# Single changes to a minibinder against a 2'-5' RNA ligase

Target, a 2'-5' RNA ligase from unclassified Chloroflexota: MAVTYSIAVFFDEETEQLLRQVWRVLAQSGLSDALYLSNNRPHITLSIYKNIDLEKTIKLLCSLACEFPVMDVSFRAVAIFPNTKDVFLMPSVSVQLMDLEQKLRNAFAKITIKSDTPYFLPGEWTPHCSMANDVRPDLLLPIVQKVMNVITFPLNGKIIGLGLTSYPPVNHLHYCPFTKEEAPEANPAV

Starting binder, 65 residues: MREERRKEFREEVRKQLKEIKEKGLEPILDIPFPDDDEEFKEYLQDAIEITKEFFGDKPIVIKVK

Co-folded model of the target and the binder:
Amino acid sequence: MAVTYSIAVFFDEETEQLLRQVWRVLAQSGLSDALYLSNNRPHITLSIYKNIDLEKTIKLLCSLACEFPVMDVSFRAVAIFPNTKDVFLMPSVSVQLMDLEQKLRNAFAKITIKSDTPYFLPGEWTPHCSMANDVRPDLLLPIVQKVMNVITFPLNGKIIGLGLTSYPPVNHLHYCPFTKEEAPEANPAV
Amino acid sequence: MREERRKEFREEVRKQLKEIKEKGLEPILDIPFPDDDEEFKEYLQDAIEITKEFFGDKPIVIKVK
Repeated sequence: MAVTYSIAVFFDEETEQLLRQVWRVLAQSGLSDALYLSNNRPHITLSIYKNIDLEKTIKLLCSLACEFPVMDVSFRAVAIFPNTKDVFLMPSVSVQLMDLEQKLRNAFAKITIKSDTPYFLPGEWTPHCSMANDVRPDLLLPIVQKVMNVITFPLNGKIIGLGLTSYPPVNHLHYCPFTKEEAPEANPAV
Repeated sequence: MREERRKEFREEVRKQLKEIKEKGLEPILDIPFPDDDEEFKEYLQDAIEITKEFFGDKPIVIKVK
């Protein structure tokens, strides 16, 4: 079985535990349990690859992570991918997060690694944090309702670093925290 | 009435999606949903159907108050 590699951003611990709570409630309610039972963590995927040079990829990710500070993220919307029957939280997308995703894509193009999915092409990326994947059609509406009821919106958190995951099975291969200090902004006269 | 409130919801969804499509923006609905479980499901089903009518298989996004 061919291994797939995922590059994603991860949240501060408090935010991660709140999102895992949603996974737990869905499982305990009999609505969806795959994410709760998995070895995965709540995340926002930036790209997916089938073939990587692992050592070069880890060095690249940590080099990129050094260029970015911890980022704010906010969740204010619940959404559905209607074709795959996925329920997700739609994050705010800062300029910093967009810049990170673009720099990641450009860096991998330089080392001739291509994503296998159109989902991460320019203009096609829908950032998301999954709450339930591939749900039964008759459970879709109850799942959306439960997600909306369990979370106190807005859910505000931090994106604190980049991670590399392989699957199947899910293995967390490396983590590179964001380390850049934000420079003071110039204060324009207007 | 329940039926009149649902009709008003559908009209507002169509209004928002029409304006969004005219501006070339991605569909995000900013509209309140009812607290009642069965009414919520009816409204969500309506929002899904109308979004598909205007935008096909794009994600259906509901802003939460």

The target site comprised strand residues from Arg76 to Phe81, nearby Phe88 and Met90, the Pro82–Thr84 loop, and a helical face including Leu141, Val144, Gln145 and Met148. The starting binder laid its second helix against that face, while its C-terminal tail made backbone hydrogen bonds along the strand. All structures and binding outcomes described here were computed rather than measured.

## I60F

Binder Ile60 shared a backbone hydrogen bond with target Ile80 and rested against Pro82. The I60F variant was predicted to bind far less strongly than the starting design, the running best at this point. No reliable complex emerged, perhaps because the ring was too bulky for this spot.

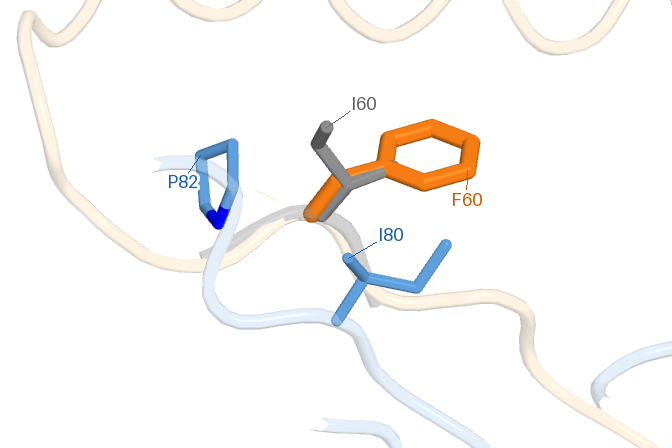
I60F beside target Ile80 and Pro82, with the old side chain gray, the new one orange and target residues blue. The close-ups each come from a single predicted structure, whose polar contacts are dashed; a bond that most other predictions lack is treated as absent in the text.

## V64L

Binder Val64 paired its backbone with target Arg76 and touched Ala77, Met148 and Phe153. With V64L, predicted affinity was gained, and the change was kept. The binder shifted: Leu64 now paired with target Val78 and packed against it and Val144, while binder Val61 reached target Phe81 and Phe88. The tail had apparently slid by two residues, possibly because leucine better filled the hydrophobic space between strand and helix.

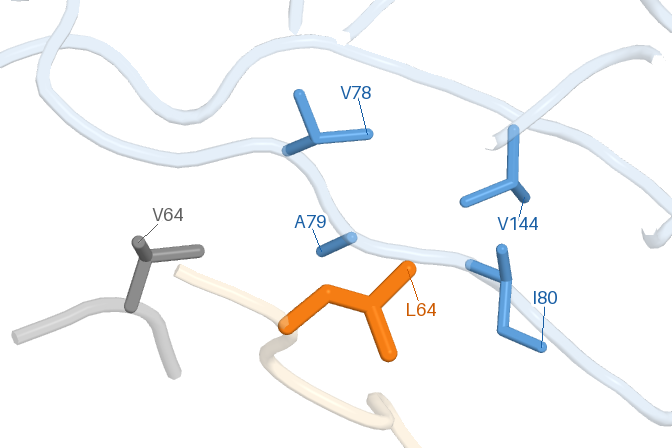
V64L near target Val78, Ala79, Ile80 and Val144, with the old binder superposed on the new arrangement.

## F40W

Binder Phe40, in the second helix, lay against target Val144. Were the binder to take on F40W, the expected result would be a large loss of binding. The model found no convincing placement, suggesting that the larger indole did not fit against the target helix.

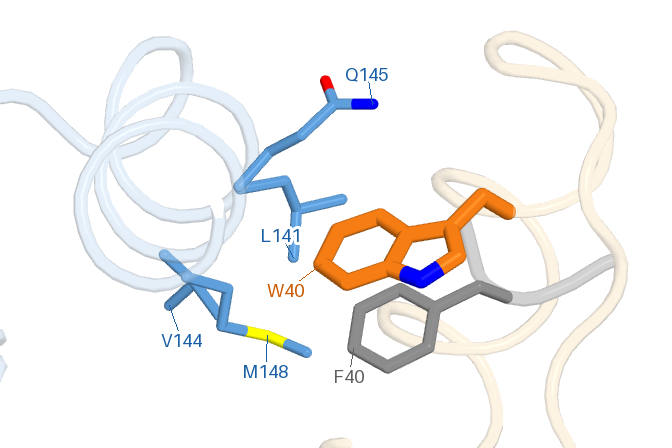
F40W with target Leu141, Val144, Gln145 and Met148.

## L64F

Binder Leu64 contacted target Val78 and Val144. Modelled binding of the L64F variant was much weaker than that of the running best. Its position on the target was uncertain; a rigid, flat ring may not suit a space that accepted a branched aliphatic chain.

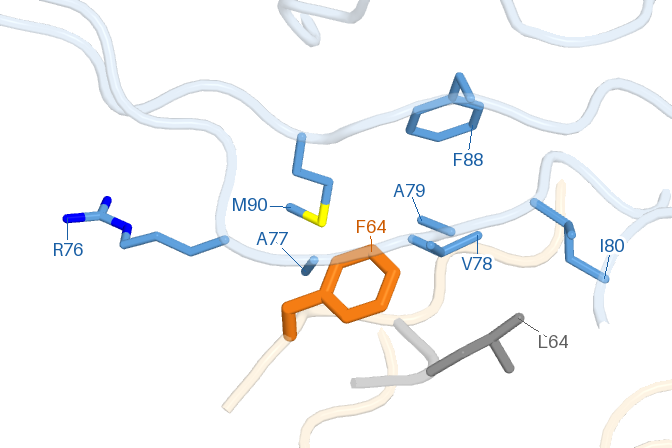
L64F superposed on the earlier complex, near target Arg76 to Ile80, Phe88 and Met90.

## K63A

Binder Lys63, in the tail, lay across target Ala77 and Met90. As a result of K63A, predicted affinity fell sharply. No dependable complex was obtained. Lysine's methylene groups can serve as a hydrophobic surface, which alanine probably could not replace.

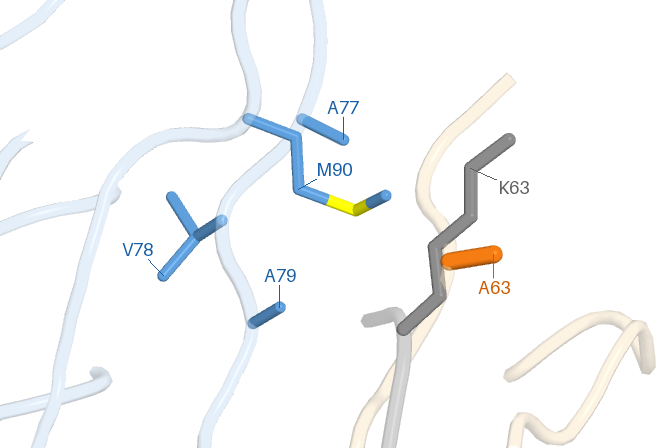
K63A superposed on the earlier complex, with target Ala77, Val78, Ala79 and Met90.

## L64K

This change put lysine where binder Leu64 met target Val78 and Val144. Adopting L64K would, by prediction, greatly weaken binding. The binder could not be placed with confidence, plausibly because a charge among nonpolar side chains is costly.

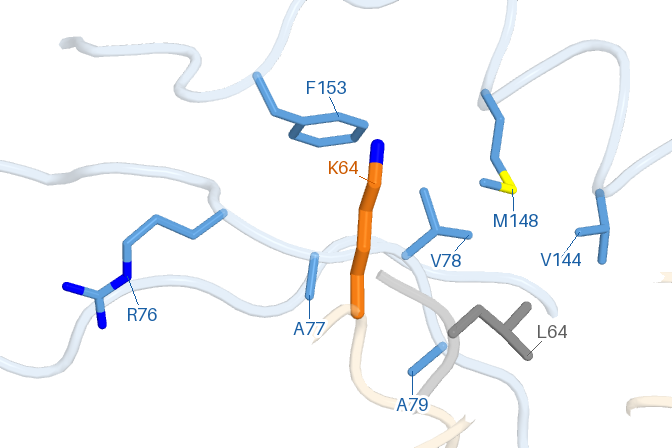
L64K superposed on the earlier complex, near target Arg76 to Ala79, Val144, Met148 and Phe153.

## V61P

Binder Val61 touched target Phe81, Phe88 and Thr126. The V61P variant was computed to bind far more weakly than the running best. No credible arrangement resulted. Proline lacks an amide hydrogen and constrains the backbone, so it may have disrupted the tail's strand-like pairing.

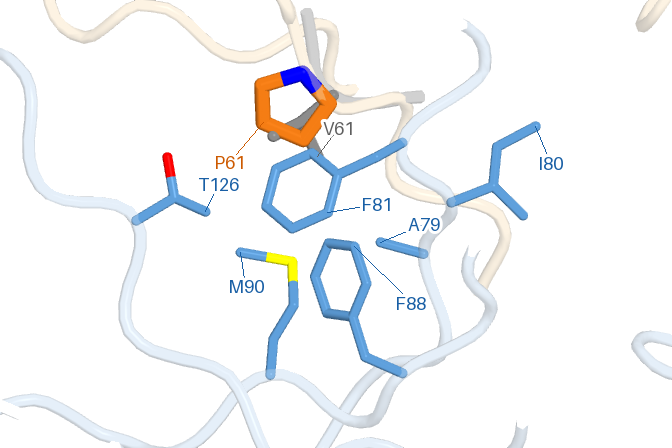
V61P among target Ala79, Ile80, Phe81, Phe88, Met90 and Thr126.

## K41R

Binder Lys41, in the second helix, only grazed target Leu141. With K41R, much of the predicted affinity was lost. Arg41 packed against Leu141 and hydrogen-bonded to target Gln145, but the binder moved and its Val61 left target Phe81 and Phe88. Accommodating the large side chain may have cost more than the new bond returned.

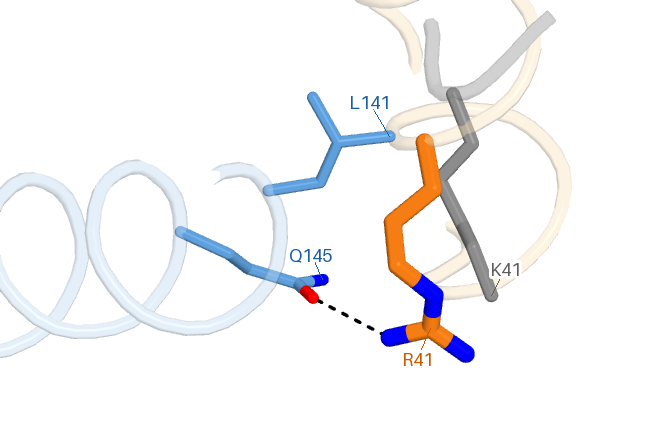
K41R beside target Leu141 and Gln145.

## K63R

Here arginine replaced binder Lys63, which covered target Ala77 and Met90. A binder carrying K63R would be expected to bind far less well. Arg63 merely brushed target Arg76 and Ala77, and the binder shifted, again pulling Val61 off the target's aromatic pair. Since the charge was retained, lysine's shape and packing probably mattered.

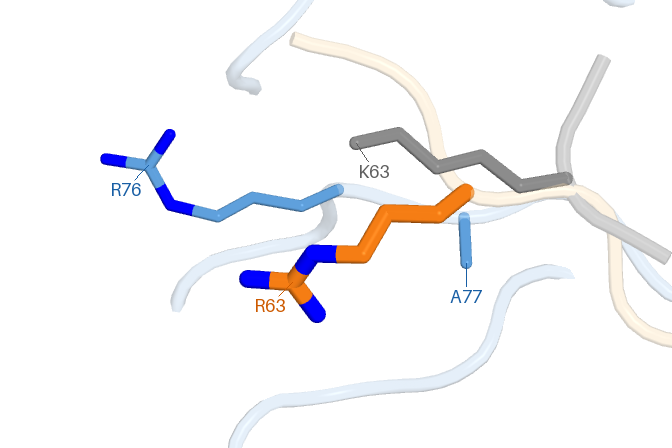
K63R near target Arg76 and Ala77, with the old binder superposed on the new arrangement.

## K41A

Binder Lys41, with its marginal contact to target Leu141, was shortened to alanine. The K41A variant was predicted to bind more strongly than the running best and replaced it. Ala41 packed against Leu141, and binder Thr51 reached target Pro82. A small nonpolar group likely suited this leucine better than either long, charged chain.

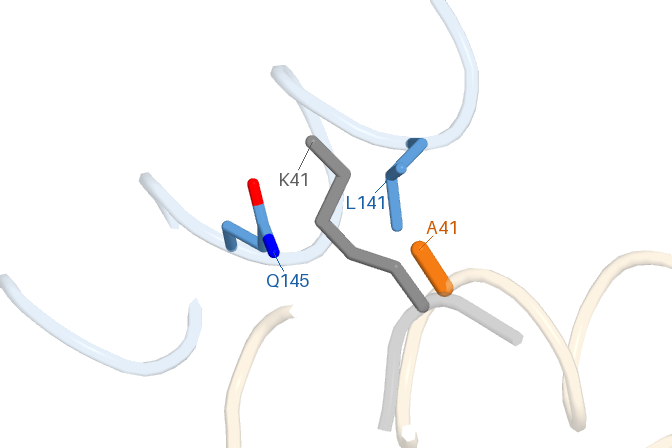
K41A beside target Leu141 and Gln145.

## P59E

Binder Pro59, early in the tail, rested on target Tyr119. As a result of P59E, computed affinity rose, and the change was carried forward. Glu59 packed against target Phe81 and Asn83 and hydrogen-bonded to the backbones of Asn83 and Thr84 and to the Thr84 side chain. The loop's donors apparently suited a carboxylate. A close approach between binder Lys52 and target Lys85 also disappeared, which may have eased repulsion.

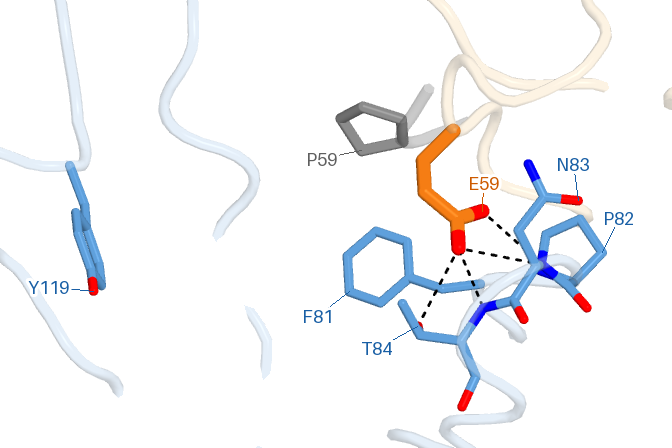
P59E with target Phe81, Pro82, Asn83, Thr84 and Tyr119.

## K63S

Binder Lys63 still lay on target Ala77 and Met90. Were it exchanged for serine, the predicted result would be a loss of binding. Ser63 made only faint contact with these residues and with target Val78 and Ala79, again suggesting a need for lysine's packing. The contacts did not explain why serine cost less than alanine had in an earlier background.

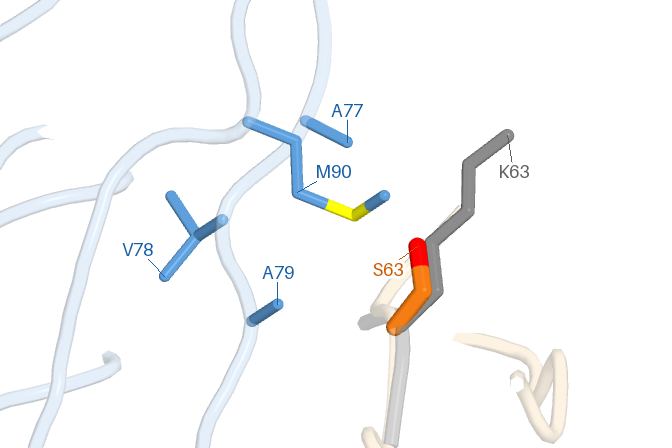
K63S with target Ala77, Val78, Ala79 and Met90.

## I48V

Binder Ile48, in the second helix, touched target Ile80 and Pro82. The I48V variant bound much less strongly than the running best in the prediction. Val48 kept Pro82 but lost Ile80, and binder Phe40 lost target Val144. Removing one carbon seemingly left the side chain too short to bridge the patch.

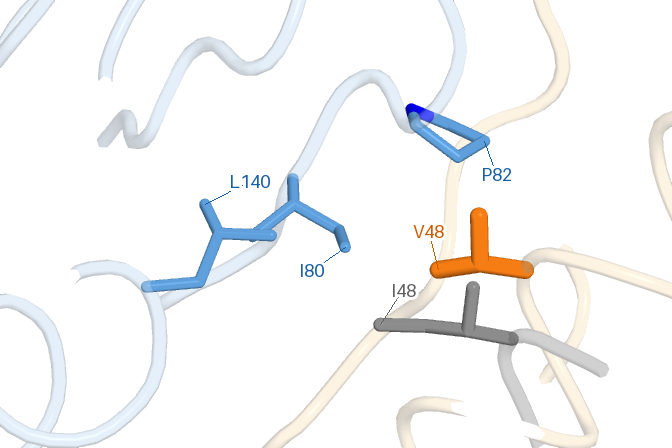
I48V near target Ile80, Pro82 and Leu140.

## I62A

Binder Ile62 paired its backbone with target Ile80 and packed against Ile80 and Pro82. With I62A, modelled affinity dropped steeply. No trustworthy complex formed, suggesting that the backbone pairing needed support from a substantial hydrophobic side chain.

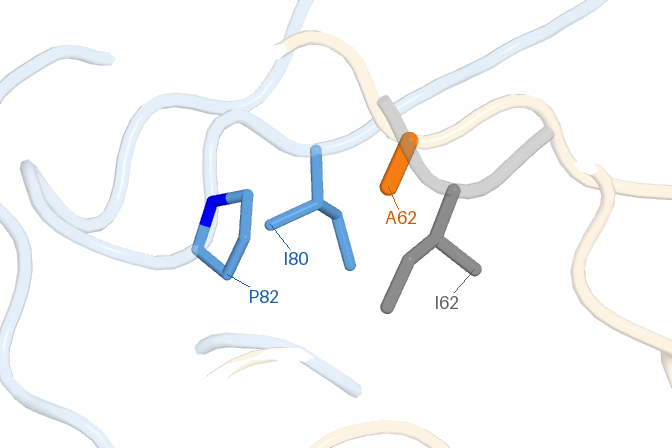
I62A beside target Ile80 and Pro82.

## K58T

Binder Lys58 hydrogen-bonded through its backbone to target Asn83. Taking on K58T would be expected to weaken binding severely. The placement became uncertain. A backbone contact did not readily explain this, although branched threonine may have altered the loop's conformation.

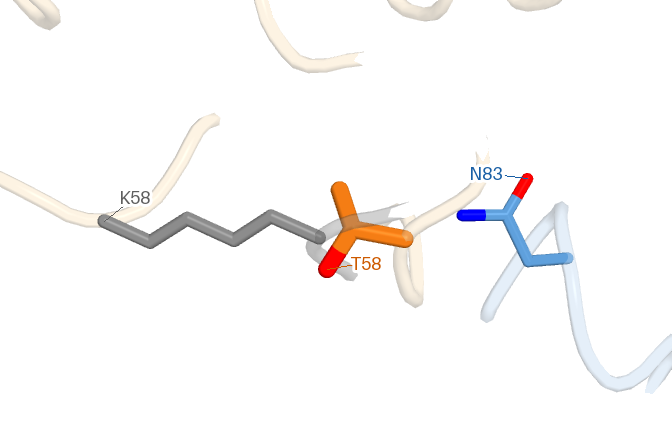
K58T superposed on the earlier complex, beside target Asn83.

## Combined changes and the target's preferences

The best design carried V64L+K41A+P59E and was predicted to bind far more strongly than the start, with a confidently modelled interface.

Final binder: MREERRKEFREEVRKQLKEIKEKGLEPILDIPFPDDDEEFAEYLQDAIEITKEFFGDKEIVIKLK

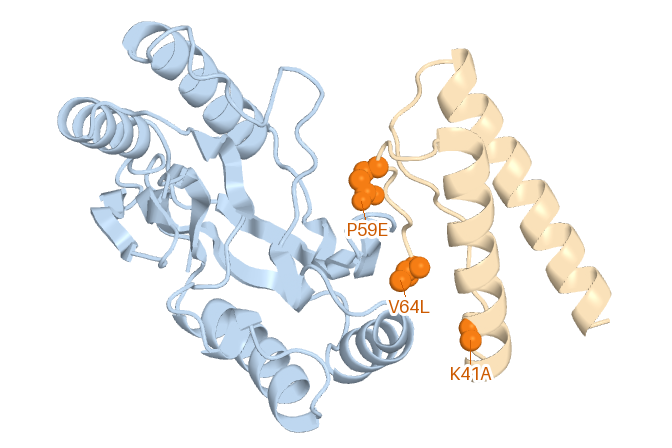
The final complex, with the target pale blue, the binder pale orange and the changed side chains as orange spheres.

The predictions favored an extended binder tail, with Ile62 and Leu64 paired to the backbones of target Ile80 and Val78 and packed against neighboring nonpolar side chains. Between and beside them, binder Lys63 covered target Ala77 and Met90, and binder Val61 met target Phe81 and Phe88. The target's Asn83–Thr84 loop favored hydrogen-bond acceptors, supplied by binder Glu59 and the backbone of residues 56–58.

In the binder helix, the predictions favored Phe40 against the target's helical face, a small Ala41 against Leu141, and Ile48 spanning Ile80 and Pro82. They argued against larger rings at binder positions 40 and 64 (and at 60 in the starting arrangement), long charged chains at 41 and 64, shorter side chains at 48, 62 and 63, arginine at 63, proline at 61 and threonine at 58.